The binder covers a strand and a neighbouring helix on the surface of its target, a bacterial heavy metal-binding domain-containing protein. The strand offers backbone groups for pairing, while the helix presents a mix of polar and nonpolar side chains.

Target sequence: MALQRSSGVPVSAPGATQGQSSSAGGPALSTRETIVQPHVELGVMFGQALGGREPVMSALQNLQAIGQEHGCDAIIAVKLMQYPTSAGPAVVAYGTGVKFAKP

Starting minibinder, 83 residues: SSIKVYRKGGYNVFEIRFILRGMLYKMIVPVKSEKDKRKVEEIIKKFDFDNMTEEDFEKLIEEIEREAPGVPIQIVGFLPAHQ

Predicted complex (target, then binder):
Amino acid sequence: MALQRSSGVPVSAPGATQGQSSSAGGPALSTRETIVQPHVELGVMFGQALGGREPVMSALQNLQAIGQEHGCDAIIAVKLMQYPTSAGPAVVAYGTGVKFAKP
Amino acid sequence: SSIKVYRKGGYNVFEIRFILRGMLYKMIVPVKSEKDKRKVEEIIKKFDFDNMTEEDFEKLIEEIEREAPGVPIQIVGFLPAHQ
């Protein structure tokens, strides 16, 4: 919706990459649609970067940040989208935040 | 909704939270100069963040881009699954 001339969370375009794993930088990001660990889905999340340097990395870091804020252990089904705007390219990283069930 | 302004890494950072169509948004606007800080302060006064519409959100971004060009605006969102 307010995702720079798009009408919502961008879910149609493939092109997602394997995400980064990081214990200090927030939840691990994965392009896999499923995981083997027992888990619950917390919701859909996105991180967008508009302008600035390295907008792809910034979008991924923003996705990790919102995931960490909401208690995710990982974010799965991660995808990336990029499109031009009047202010330069916008990059959105989006996925499903999950929390692992206790062993 | 809330607006927080703080210093981080040589930037004045505006952190703006609002809800639009059930999604929890956070908009981050890092400005370096005091000139750009004052411009962003004047812009955000025009908006009611408790009653944001899609048009308001687009206008907010557009005004920041016009008045403080080159600011790397960052937007995050969360749509909880349990609705």

At the start, the binder's fourth strand and the loop after it form backbone hydrogen bonds with target Leu42, Val44, Phe46 and Gln48. Binder side chains also reach Asn62, Ile66, Glu69 and His70 on the target helix. All structures and outcomes here are predictions from a structural model, plausible but untested by experiment.

## Trial 1: Leu79Phe

What does Leu79Phe, on the binder's fourth strand, do? It is predicted to weaken binding. Both residues make the same backbone hydrogen bond with target Val44, so the contacts do not explain why the aromatic ring fares worse. The starting design remains the current lead.

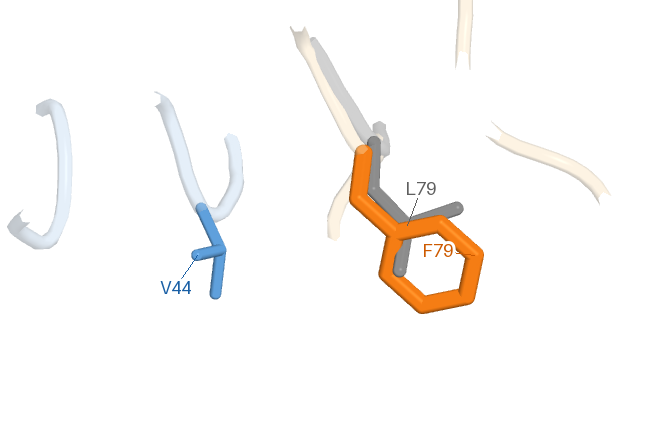
Leu79Phe beside target Val44, with the old side chain gray, the new one orange and the target blue. Throughout, dashed lines are the polar contacts of just the one model drawn; only those that persist from model to model count as bonds in the text.

## Trial 2: Gln74Asn

Does shortening an amide on the same strand, with Gln74Asn, matter? The substitution is predicted to be beneficial, and this design becomes the current lead. Glutamine only rests against target Asn62, whereas asparagine also hydrogen-bonds to it. The shorter side chain probably places its amide at a more suitable distance.

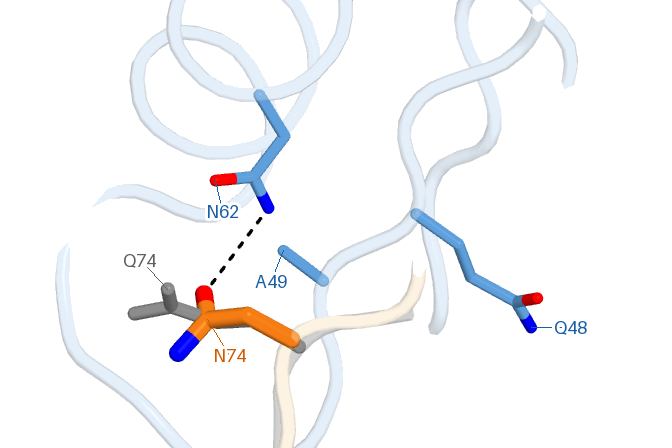
Gln74Asn with target Gln48, Ala49 and Asn62.

## Trial 3: Gly77Val

Valine generally favors strands, so how does Gly77Val fare in the middle of this one? It gives a far poorer predicted binder. Glycine pairs its backbone with target Phe46, but valine pairs with Val44 in a different binding pose. A branched side chain may not fit the original arrangement.

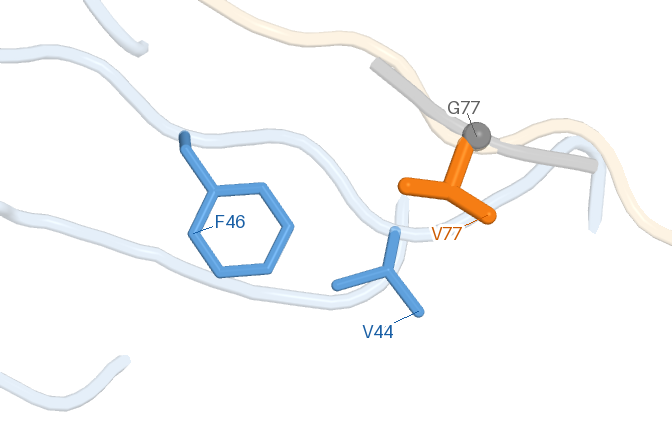
Gly77Val with target Val44 and Phe46, the old binder overlaid on the new pose.

## Trial 4: Gly77Thr

What about a polar side chain here, with Gly77Thr? This is predicted to be strongly deleterious. Threonine keeps the backbone bond to target Phe46 and presses against that residue, but the binder shifts. Its Met23 and Tyr25 lose hold of Phe46, and its Arg17 loses a salt bridge with target Glu69. Making room for threonine seems to cost contacts elsewhere.

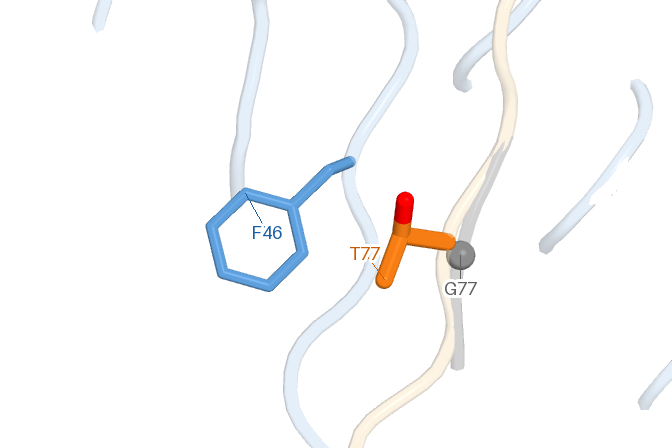
Gly77Thr beside target Phe46.

## Trial 5: Ile75Leu

Are two isomers interchangeable in Ile75Leu? The leucine version is a poorer predicted binder. Either strand residue lies against target Phe46 and Gln48 and pairs its backbone with Gln48. The contacts reveal no cause, though isoleucine's greater preference for strands could contribute.

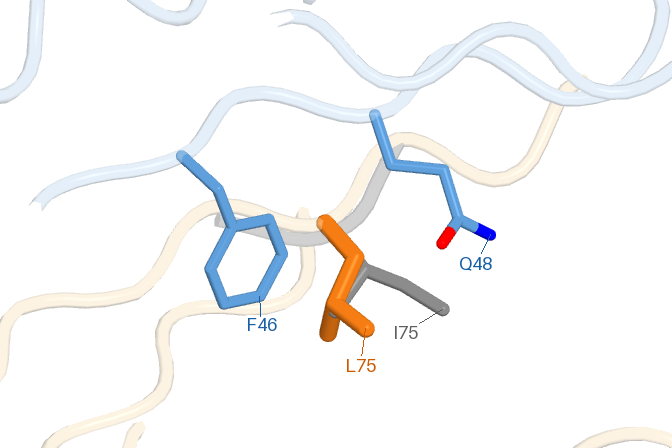
Ile75Leu with target Phe46 and Gln48, the old binder overlaid on the new pose.

## Trial 6: Gly77Ile

How does the larger hydrophobic side chain of Gly77Ile behave? Predicted binding weakens. Isoleucine touches target Phe46, but its backbone bond moves from Phe46 to Val44 in a changed pose. The penalty is smaller than with valine or threonine, so it does not simply track size, but all three branched residues appear to disturb the fit that glycine allows.

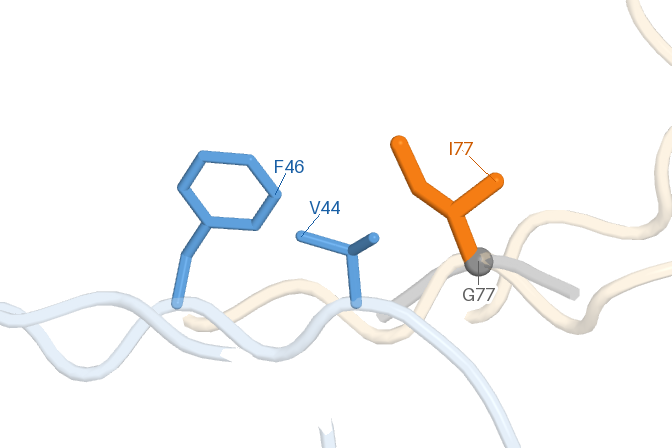
Gly77Ile with target Val44 and Phe46, the old binder superimposed on the new pose.

## Trial 7: Val76Gln

What happens when Val76Gln points a polar group from the strand toward the target helix? It is predicted to strengthen binding and joins Asn74 in the current lead. Glutamine retains valine's contacts with target Asn62 and Ile66 and adds a hydrogen bond to Asn62. This partly polar site may suit certain polar side chains, although the new bond need not be the cause of the gain.

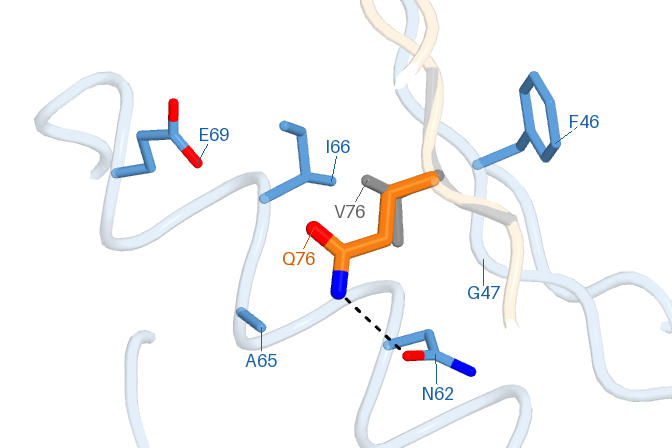
Val76Gln among target residues including Asn62, Ala65, Ile66 and Glu69.

## Trial 8: Lys8Glu + Glu65Gln

What comes of altering charges on the binder's first strand and second helix, with Lys8Glu + Glu65Gln? The pair makes a better predicted binder, and both substitutions are carried forward. Position 8 has no lasting contact with the target in either form. Gln65 stays against target Ala87 but lacks glutamate's hydrogen bond to Ser86. These contacts do not account for the gain, and neither substitution can be credited alone.

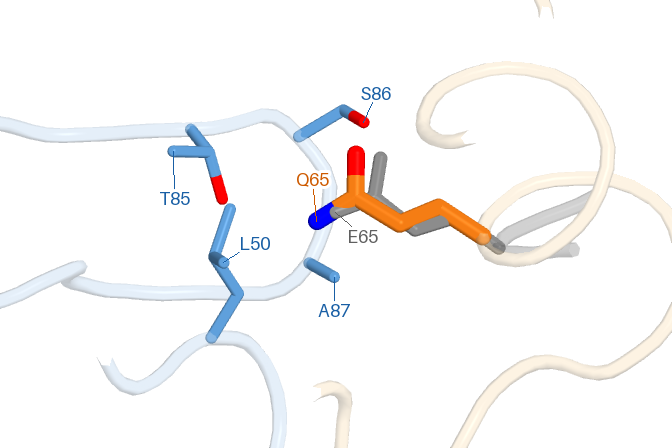
Glu65Gln with target Leu50, Thr85, Ser86 and Ala87.

## Trial 9: Gln76Ser

How much does trimming position 76 with Gln76Ser change? It is predicted to be neutral, so glutamine stays. Serine still touches target Ile66 but gives up both the packing and the hydrogen bond with Asn62. That bond therefore looks dispensable, at least when the replacement is small.

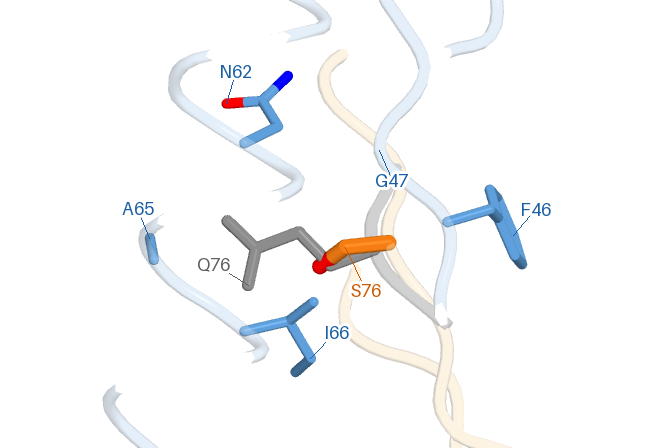
Gln76Ser with target residues including Asn62, Ala65 and Ile66.

## Trial 10: Gln76Asn

And the intermediate length, Gln76Asn? This substitution is predicted to be deleterious. Asparagine remains against target Asn62 and Ile66 without the hydrogen bond. Perhaps an amide held there without its partner loses favorable contact with water, a cost that the smaller serine largely avoids.

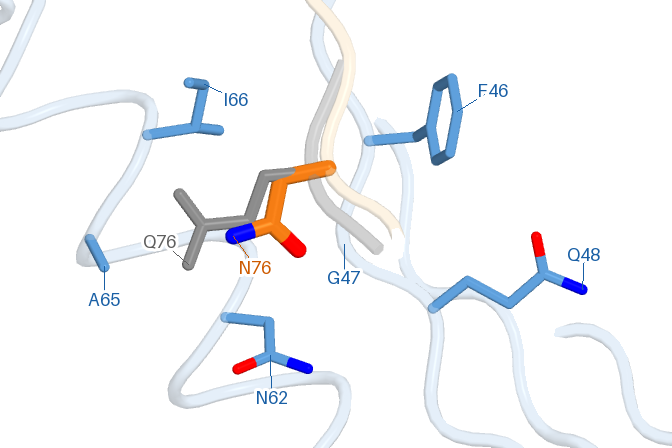
Gln76Asn with target residues including Gln48, Asn62 and Ile66.

## Trial 11: Pro72Gln

What does Pro72Gln do in the loop before the fourth strand? Predicted binding is about the same, and proline is retained. Proline only grazes target Leu50, Gly51 and Gly52. Glutamine settles against both glycines and hydrogen-bonds to target Ser58 and the backbone of Gly51 and Arg53. Lost rigidity may offset these additions, a reminder that extra contacts need not improve a design.

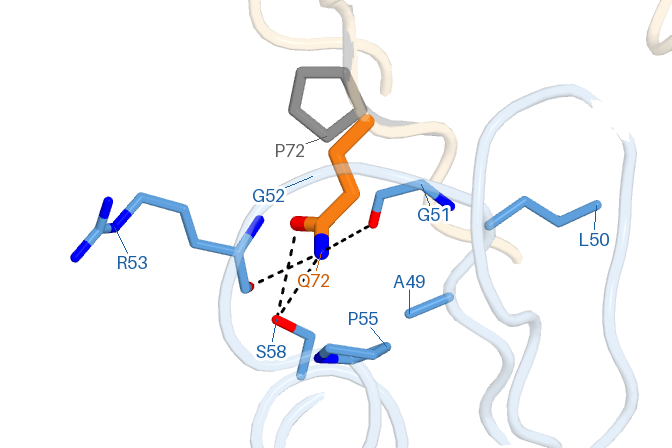
Pro72Gln with target residues including Gly51, Gly52, Arg53 and Ser58.

## Trial 12: Ile73Val + Pro80Thr

How does the fourth strand respond to Ile73Val + Pro80Thr, near its two ends? The combination is predicted to weaken binding greatly. Valine preserves the backbone bond and packing with target Leu50, while threonine, like proline, merely brushes target Leu42 and Gly43. The contacts leave the drop unexplained, and either substitution or both could be responsible.

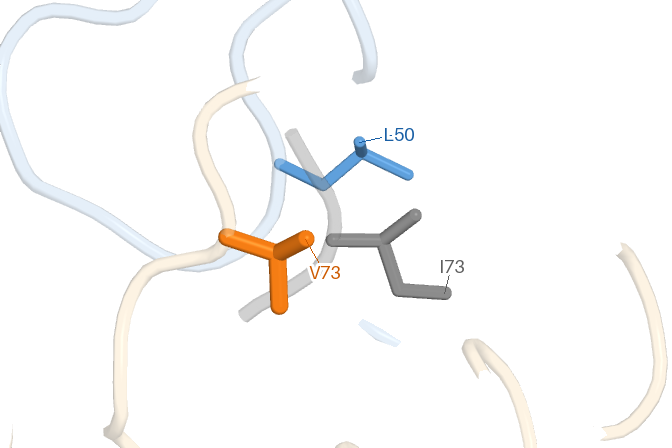
Ile73Val beside target Leu50.

## Trial 13: Tyr25His + Asn74Lys

What follows from Tyr25His + Asn74Lys, on the third and fourth strands? The result is a poorer predicted binder. Histidine meets target Phe46 as tyrosine does, and lysine touches target Asn62 without asparagine's hydrogen bond. Losing that bond is a plausible cause given trial 2, but the smaller, more polar ring at position 25 may also matter.

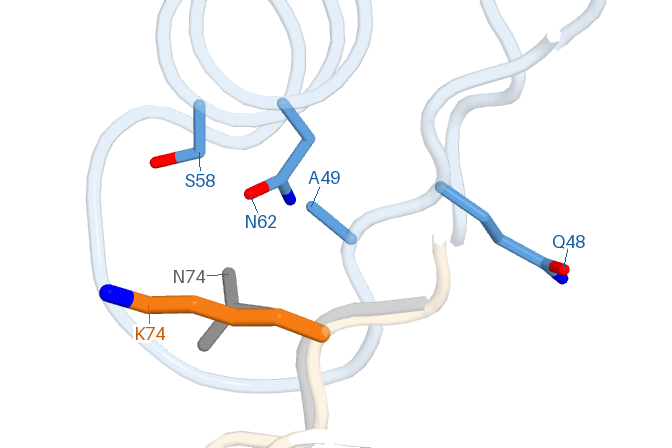
Asn74Lys with target Gln48, Ala49, Ser58 and Asn62.

## Trial 14: Asn74Tyr + Phe78Val

What if the fourth strand gains one ring and loses another, with Asn74Tyr + Phe78Val? This is predicted to be severely deleterious, and the variant cannot be placed reliably on the target. In the current lead, Asn74 bonds to target Asn62, and Phe78 nestles among target Leu42, Gly43, Met45 and His70. Tyrosine might crowd the first site and valine underfill the second, but their effects cannot be separated.

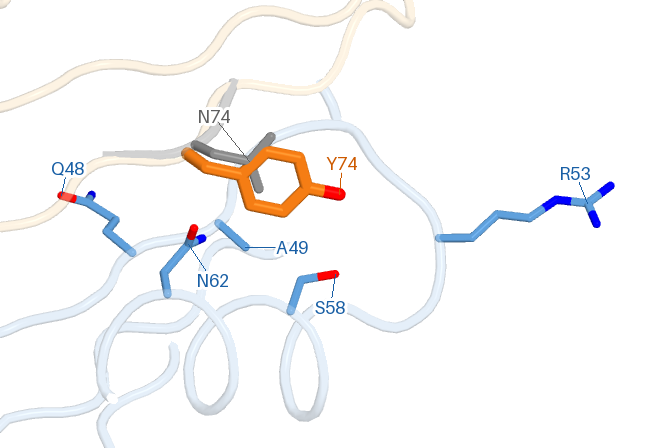
Asn74Tyr with target residues including Ser58 and Asn62, the variant overlaid on the earlier design's pose.

## Trial 15: Gly70Ala

Does a loop glycine accept a methyl group in Gly70Ala? The change is predicted to be neutral and is not kept. Glycine makes only glancing contact with target Gly51, and alanine has no persistent contact. Unlike binder Gly77, this position seems peripheral to the interface.

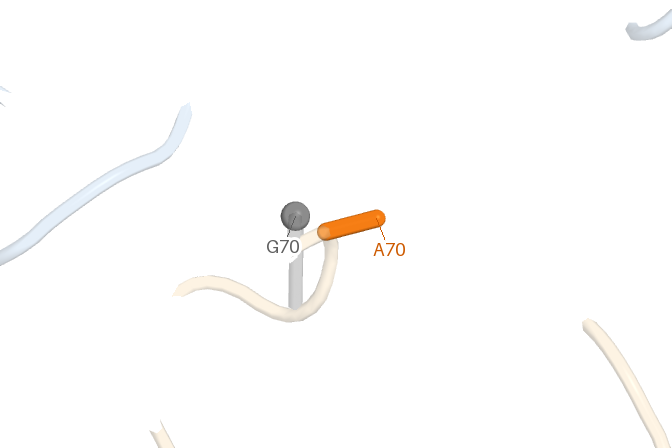
Gly70Ala, with the old binder overlaid on the new pose and no target residue near enough to draw.

## Trial 16: Ile73Leu

Does moving a side-chain branch, with Ile73Leu, affect the start of the fourth strand? Predicted binding is essentially unchanged, and isoleucine stays. Both residues lie against target Leu50 and pair with its backbone, suggesting that either hydrophobic shape serves here.

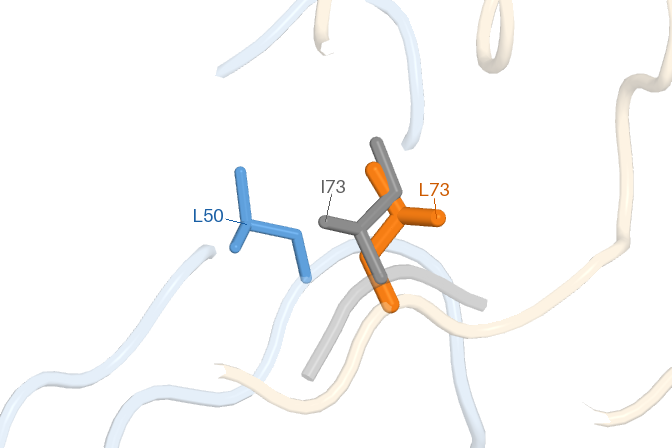
Ile73Leu beside target Leu50.

## What the target wants

The best design is the one from trial 8, carrying Lys8Glu + Glu65Gln + Gln74Asn + Val76Gln. It is a far better predicted binder than the start, with a confidently modelled interface.

Final sequence: SSIKVYREGGYNVFEIRFILRGMLYKMIVPVKSEKDKRKVEEIIKKFDFDNMTEEDFEKLIEEIQREAPGVPINIQGFLPAHQ

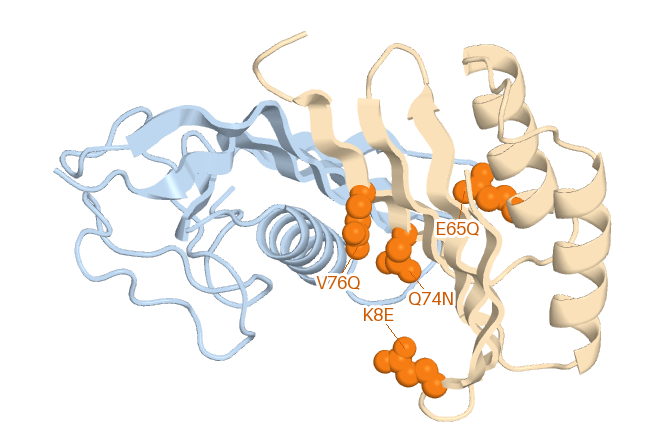
The final complex, with the target pale blue, the binder pale orange and side chains that differ from the start as orange spheres.

The predictions favor a binder whose residues 73, 75, 77, 79 and 81 pair through their backbones with target Leu50, Gln48, Phe46, Val44 and Leu42, respectively. Along that stretch they favor isoleucine or leucine at 73, isoleucine over leucine at 75, glycine at 77 and leucine over phenylalanine at 79.

Facing target Asn62 and Ile66, the preferred binder residues are asparagine at 74 and glutamine or serine, rather than asparagine, at 76. The modelled interface also keeps binder Phe78 against target Met45 and His70, binder Met23 and Tyr25 against target Phe46, and positive Arg17 and Lys26 opposite target Glu69, although no trial isolates these binder residues. Binder Glu8 and Gln65 are supported only as a pair.

Above all, the predictions argue against valine, threonine or isoleucine at binder position 77, and against Ile73Val + Pro80Thr and Asn74Tyr + Phe78Val. Tyr25His + Asn74Lys is also disfavored, while extra polar contacts from loop position 72 bring no predicted advantage.